# Side-chain replacements in a minibinder against an addiction module antidote protein

The site on this addiction module antidote protein posed a mixed chemical problem. Its largely helical surface interspersed aromatic and aliphatic side chains with acidic ones, so a binder had to accommodate both groups that avoid water and groups that are costly to remove from it.

Target sequence: MKNLNRASVSHDDALVRELRTDPAFAAEYLQAAMEDTEEPAVLLIALRHVSEAYGMADVAKAAGIKRESLYRALSPKGNPTLKTLTAVLKAVGLRLAVAPGSSGQQPACA

Starting minibinder, 63 residues: RVEALLRVYFKAEVRVARQKFPGLSDEEIGREAGRRFARTDPEAHRQYRRAAGLPPNAEAEAQ

Folding the sequences together gives this model.
């Protein structure tokens, strides 16, 4: 599709601007992506948007990896390591957490 | 993919609205989040509603 008014292009600009000006929104955006993603690519793209808003080079430095490696890991076909994912989240002020899933209705095997 | 990202964006607006207005009902929170979505990017909001099977929101499309 070659529509000049494609929402994805203008939405990316608006999204990155909002993420940059509102760190609380950035945290909520990533949390929503982690909870509601049906595709791993969606989470990766959300992480890239937040990293771009924060500063890709700064995020990579904080994560202890090269900027090129971070960009590739956060591409739609990327497969970041758990270490890389955790470092990216920490660089933008977040950490991984687990919560009970609704599909886990079985009694706990204590 | 674009639709999934727009859904994530809307849910983020809902989460922020809940923090700002804890006394509002879920219905009222959804309207506030939708209003902000439509104001920020009206074309993306229209695209999101169409993908979700919702009717056009005349209030949110005012420009």
């Amino acid at each position: 599709m070659k529509n000049l008014n494609r929402a994805s292009v203008s939405h990316d600009d608006a999204l990155v601007r909002e993420l940059r000006t509102d760190p609380a929104f950035a945290a909520e955006y990533l949390q929503a992506a982690m909870e509601d993603t049906e595709e791993p690519a969606v989470l990766l793209i959300a992480l890239r948007h937040v990293s771009e808003a924060y500063g890709m080079a700064d995020v990579a430095k904080a994560a202890g990896i090269k900027r090129e490696s971070l960009y590739r890991a956060l591409s739609p076909k990327g497969n970041p390591t758990l270490k890389t994912l955790t470092a990216v989240l920490k660089a933008v002020g977040l950490r991984l957490a687990v919560a009970p899933g609704s599909s886990g209705q079985q009694p706990a095997c204590a | 993919r674009v639709e999934a990202l727009l859904r994530v964006y809307f849910k983020a607006e809902v989460r922020v609205a809940r923090q700002k207005f804890p006394g509002l009902s879920d219905e009222e929170i959804g309207r506030e989040a939708g209003r902000r979505f439509a104001r920020t990017d009206p074309e993306a909001h229209r695209q999101y509603r169409r993908a979700a099977g919702l009717p056009p929101n005349a209030e949110a499309e005012a420009q």

All structures and effects described here came from computational prediction, and none was measured.

## Leucine in place of Glu13

Leucine in place of the binder's Glu13 gave a far better predicted binder. The starting design had no reliable placement on the target, whereas the variant docked with Leu13, in helix 1, against target Phe25. A nonpolar side chain probably suited that ring better than a carboxylate did. This variant became the running best.

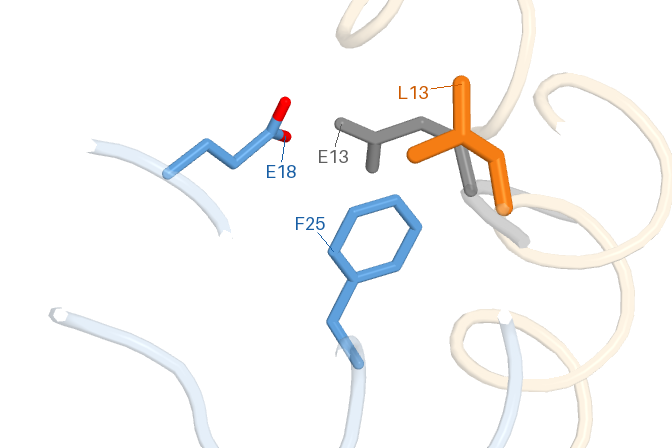
Leucine in place of Glu13 near target Glu18 and Phe25, with the old side chain gray, the new one orange and target residues blue. Each close-up shows one of several predicted models, with close polar atoms joined by dashes; some don't hold up in repeat predictions, and the text doesn't count them.

## Glutamine in place of Glu43

Predicted binding was essentially unchanged with glutamine in place of Glu43. Neither side chain, in binder helix 3, made a persistent target contact, which may explain why removing the charge mattered little. The replacement was not kept.

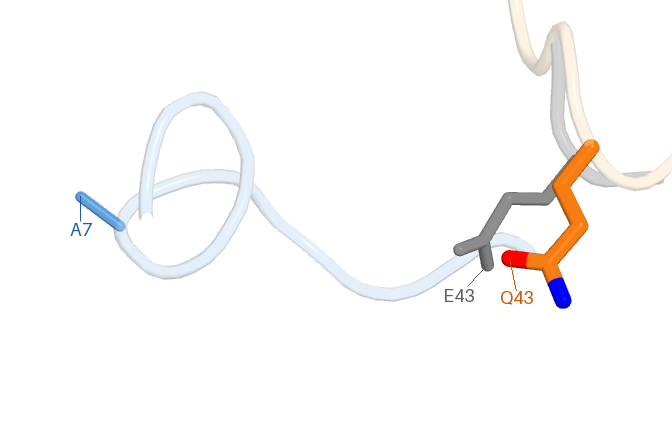
Glutamine in place of Glu43, shown with target Ala7.

## Isoleucine in place of Lys11 and methionine in place of Arg15

Isoleucine in place of Lys11, together with methionine in place of Arg15, was predicted to impair binding severely. The original helix 1 residues had formed salt bridges with target Asp36 and Glu35, respectively, and Arg15 also lay against target Glu28. The variant could not be placed reliably. Lost charge pairing was a plausible cause, although the two effects could not be separated.

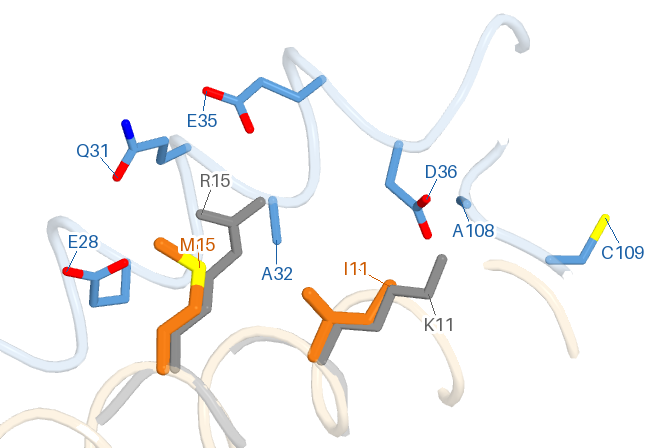
Isoleucine in place of Lys11 and methionine in place of Arg15, overlaid on the earlier pose near target Glu28, Glu35 and Asp36.

## Methionine in place of Ala12

The modelled interface deteriorated sharply with methionine in place of Ala12. The alanine methyl group, on helix 1, had nestled among target Phe25, Glu28 and Tyr29. Methionine left no dependable binding arrangement, probably because it was too long for that space.

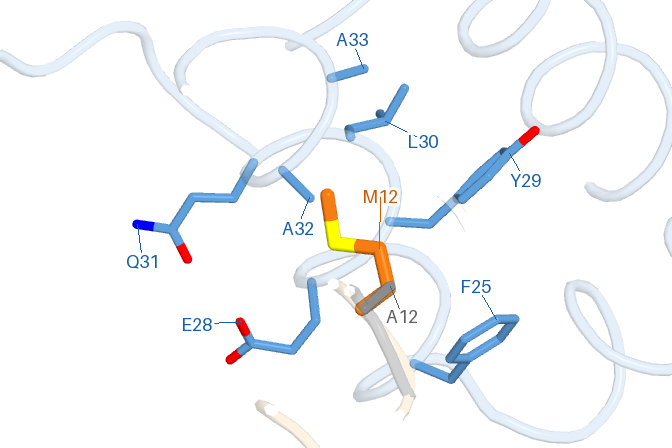
Methionine in place of Ala12, overlaid on the earlier pose near target Phe25, Glu28 and Tyr29.

## Phenylalanine in place of Val8

Phenylalanine in place of Val8 produced a poorer predicted binder. Both side chains reached from helix 1 to target Tyr29, Ala32 and Ala33, but binder Ala12 lost its contact with target Glu28. The bulky ring may have disturbed the seating of the helix.

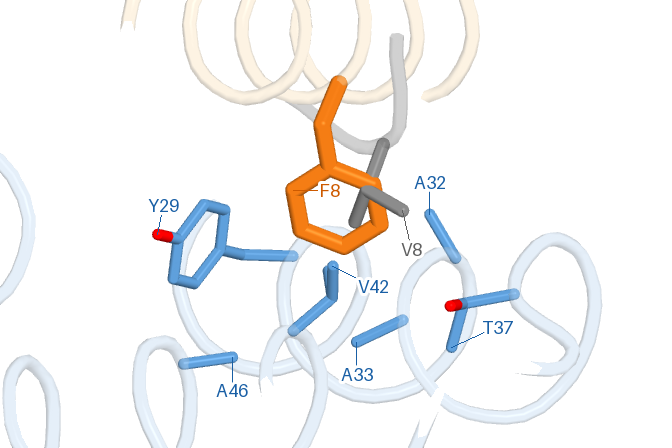
Phenylalanine in place of Val8, beside target Tyr29, Ala32 and Ala33.

## Asparagine in place of Ala12

Asparagine in place of Ala12 was predicted to diminish binding greatly. Alanine's fit against target Phe25, Glu28 and Tyr29 gave way to an uncertain placement of the binder. Even this modest enlargement seemed excessive, and burying a polar amide may have added to the cost.

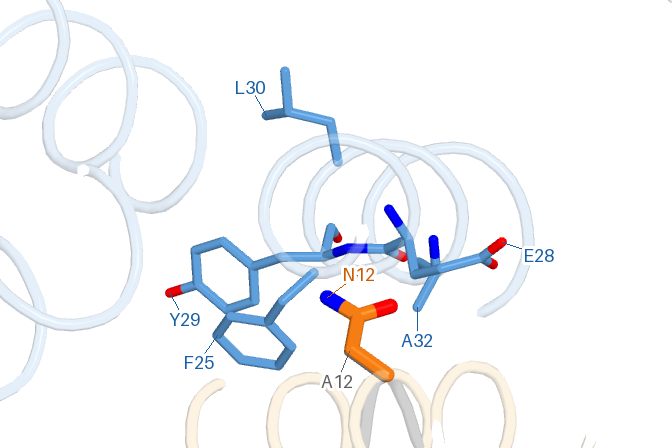
Asparagine in place of Ala12, overlaid on the earlier pose beside target Phe25, Glu28 and Tyr29.

## Tyrosine in place of Ala12 and histidine in place of Thr40

With tyrosine in place of Ala12 and histidine in place of Thr40, the design was a far poorer predicted binder. Ala12 had occupied the niche beside target Phe25, and Thr40, in helix 2, had touched target Ala14. No convincing complex remained. Crowding at position 12 would fit the earlier steps, but the histidine's share was unknown.

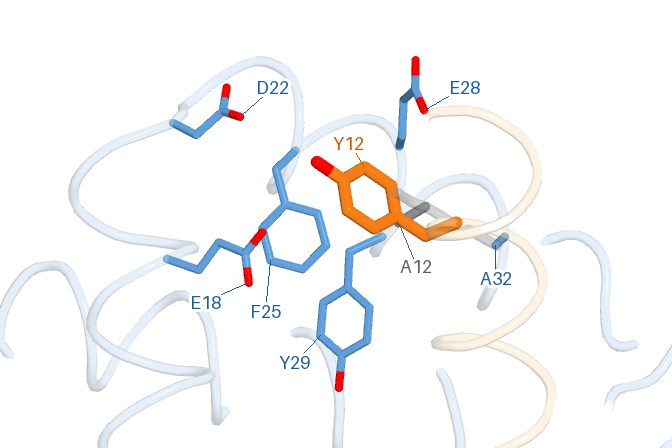
Tyrosine in place of Ala12, with target Phe25, Glu28 and Tyr29.

## Tryptophan in place of Tyr9

The modelled interface improved with tryptophan in place of Tyr9. From helix 1, tyrosine had contacted target Leu15, Glu18, Phe25 and Tyr29 and hydrogen-bonded to Glu18. Tryptophan retained only Leu15 and Phe25, while binder Arg1 gained contact with target Ile45. The broader indole may have covered the nonpolar patch well enough to outweigh the lost hydrogen bond. Trp9 joined Leu13 in the running best.

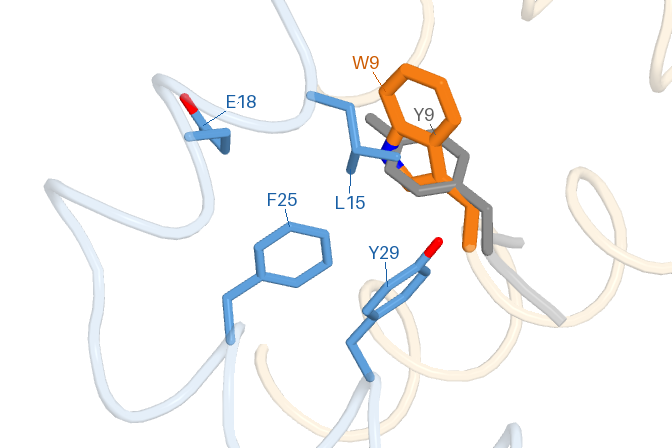
Tryptophan in place of Tyr9, among target Leu15, Glu18, Phe25 and Tyr29.

## Tryptophan in place of Arg36

Tryptophan in place of Arg36 was predicted to impair binding. Arginine, in helix 2, had formed salt bridges with target Glu18 and Asp22. Tryptophan rested against Glu18 and hydrogen-bonded to it, but a neutral ring apparently could not make up for the charge pairing.

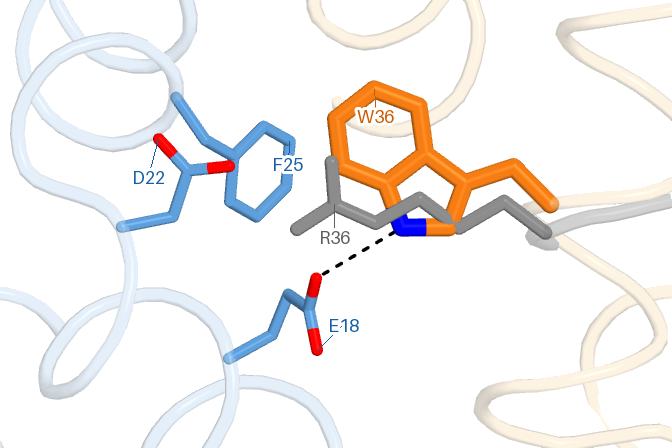
Tryptophan in place of Arg36, near target Glu18, Asp22 and Phe25.

## Tyrosine in place of Ala4 and methionine in place of Leu13

A poorer predicted binder resulted from tyrosine in place of Ala4 and methionine in place of Leu13, both in helix 1. Tyr4 kept alanine's contact with target Val42 and added Glu39, while Met13, like leucine, met target Phe25. Binder Val8 also reached target Val42 and binder Arg15 formed a salt bridge with target Glu28, but binder Thr40 lost target Ala14. These contacts did not readily explain the decline, and neither replacement was tested alone.

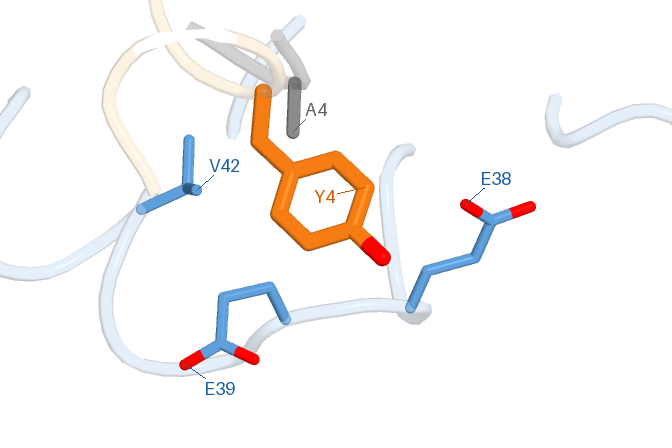
Tyrosine in place of Ala4, beside target Glu38, Glu39 and Val42.

## Methionine in place of Arg1 and isoleucine in place of Val8

Methionine in place of Arg1, combined with isoleucine in place of Val8, was predicted to boost binding. At the binder's N-terminus, arginine had touched target Ala41 and Ile45, and methionine kept only Ile45. Ile8 retained valine's partners, target Tyr29, Ala32 and Ala33. Elsewhere, binder Val16 gained contact with target Ala24, and binder Thr40 hydrogen-bonded to target Glu18. The binder may have settled more closely, though neither replacement could be credited alone. Both entered the running best.

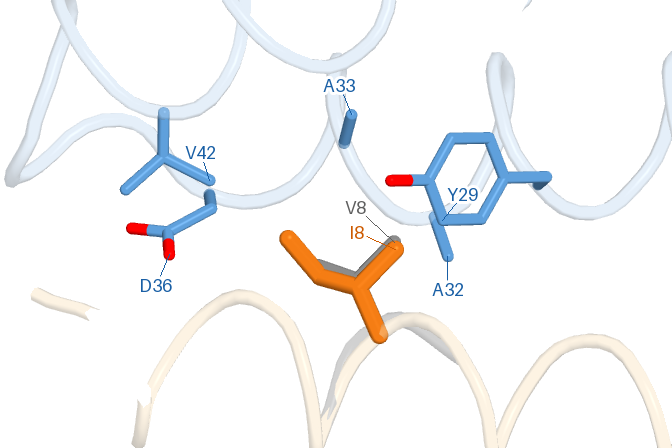
Isoleucine in place of Val8, with target Tyr29, Ala32 and Ala33.

## Glutamate in place of Arg36

With glutamate in place of Arg36, the modelled interface deteriorated. The salt bridges to target Glu18 and Asp22 gave way to a negative charge near Glu18, which was probably repulsive. Binder Lys11, Val16 and Thr40 lost contact with target Ala32, Ala24 and Ala14, respectively, although binder Arg15 gained a hydrogen bond to target Gln31.

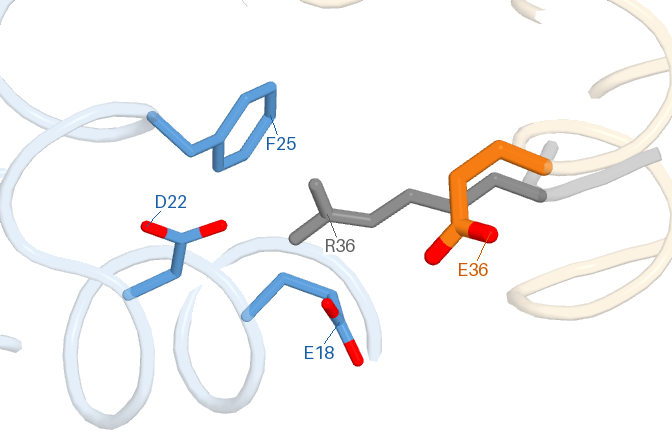
Glutamate in place of Arg36, near target Glu18, Asp22 and Phe25.

## Tryptophan in place of Ala12

Tryptophan in place of Ala12 made a far poorer predicted binder. Its position on the target became uncertain, presumably because the space that held a methyl group among target Phe25, Glu28 and Tyr29 could not admit an indole.

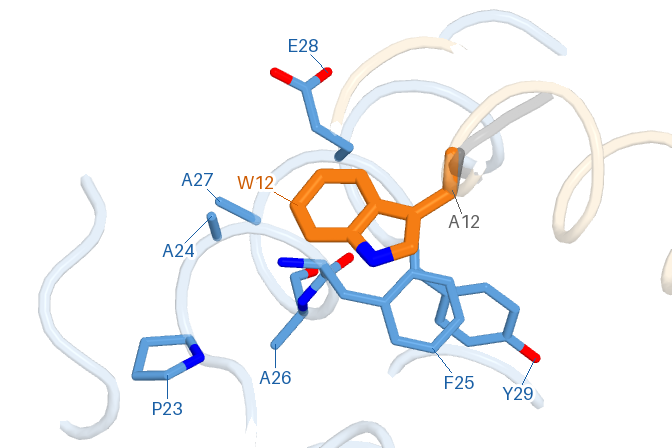
Tryptophan in place of Ala12, overlaid on the earlier pose near target Phe25, Glu28 and Tyr29.

## Valine in place of Arg36

Valine in place of Arg36 was predicted to diminish binding. Short and uncharged, it made no lasting target contact where arginine had paired with Glu18 and Asp22. Binder Val16 also lost target Ala24, and binder Thr40 lost target Ala14 and its hydrogen bond to Glu18. Since aromatic, acidic and aliphatic replacements all fell short, the positive charge appeared to matter.

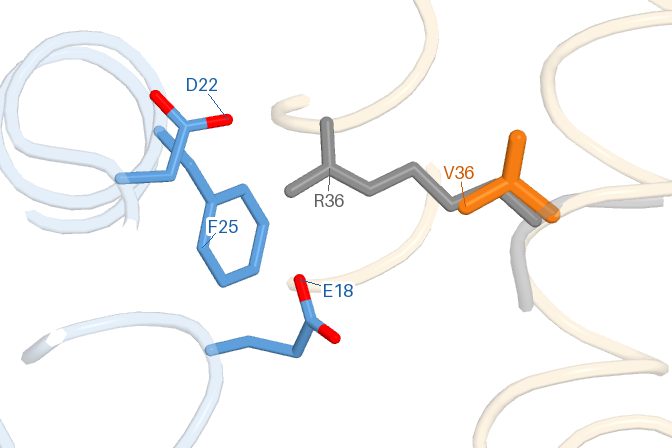
Valine in place of Arg36, shown with target Glu18, Asp22 and Phe25.

## Asparagine in place of Ala12 in the updated running best

Asparagine in place of Ala12, now alongside binder Met1, Ile8 and Trp9, was again predicted to impair binding severely. Without alanine against target Phe25, Glu28 and Tyr29, no reliable complex emerged, suggesting that gains elsewhere had not relaxed this constraint.

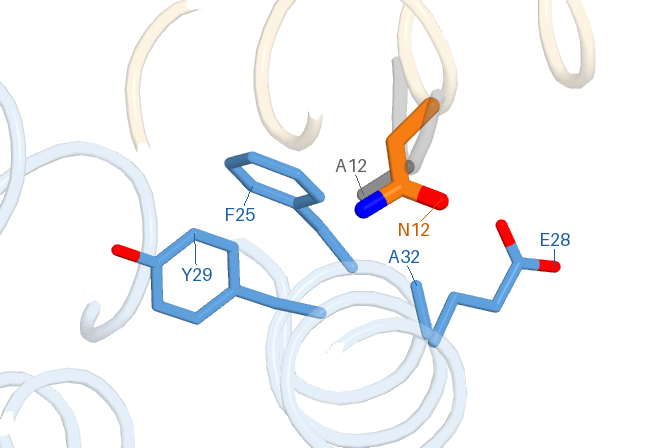
Asparagine in place of Ala12, among target Phe25, Glu28, Tyr29 and Ala32.

## Tyrosine in place of Trp9

The modelled interface deteriorated greatly with tyrosine in place of Trp9. Tyrosine kept the contacts with target Leu15 and Phe25 and regained its contact and hydrogen bond with Glu18, but binder Val16 and Thr40 parted from target Ala24 and Ala14. The larger ring again seemed more valuable than the hydrogen bond, and Trp9 was retained.

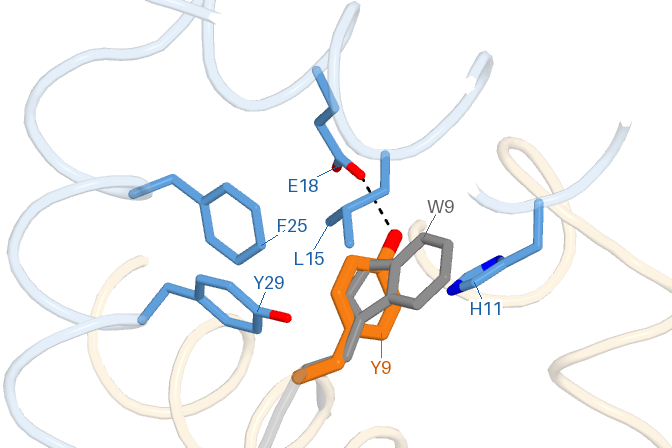
Tyrosine in place of Trp9, beside target Leu15, Glu18 and Phe25.

## The resulting design and the target's preferences

The best design overall carried Met1, Ile8, Trp9 and Leu13. It was a far better predicted binder than the start, and its interface was modelled with confidence.

Final sequence: MVEALLRIWFKALVRVARQKFPGLSDEEIGREAGRRFARTDPEAHRQYRRAAGLPPNAEAEAQ

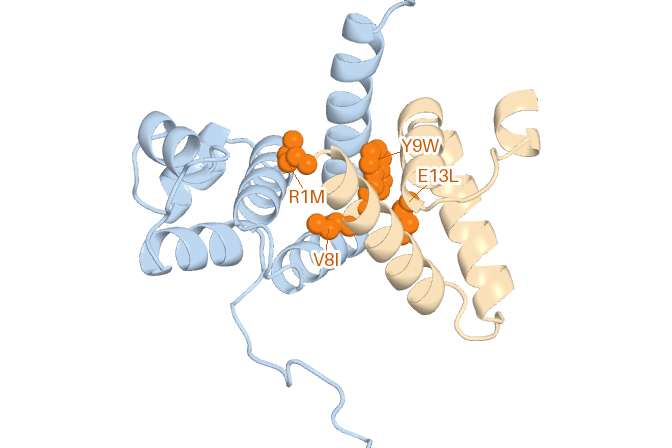
The whole final complex, with the target pale blue, the binder pale orange and side chains that differ from the start as orange spheres.

The predictions favored a nonpolar face on binder helix 1, with each side chain sized to its site. That meant tryptophan at position 9 against target Leu15 and Phe25, leucine at 13 against Phe25, a branched aliphatic residue at 8 against Tyr29, Ala32 and Ala33, and alanine at 12. Binder Met1, Ala4 and Leu5 extended this face to target Val42 and Ile45.

Around it, the predictions favored positive charges facing the target's acids: binder Arg36 paired with target Glu18 and Asp22, Arg15 with Glu35, and Arg7 with Asp36. They argued against enlarging the binder's Ala12, placing glutamate at 13 or phenylalanine at 8, removing the positive charge at 36, and making positions 11 and 15 nonpolar together.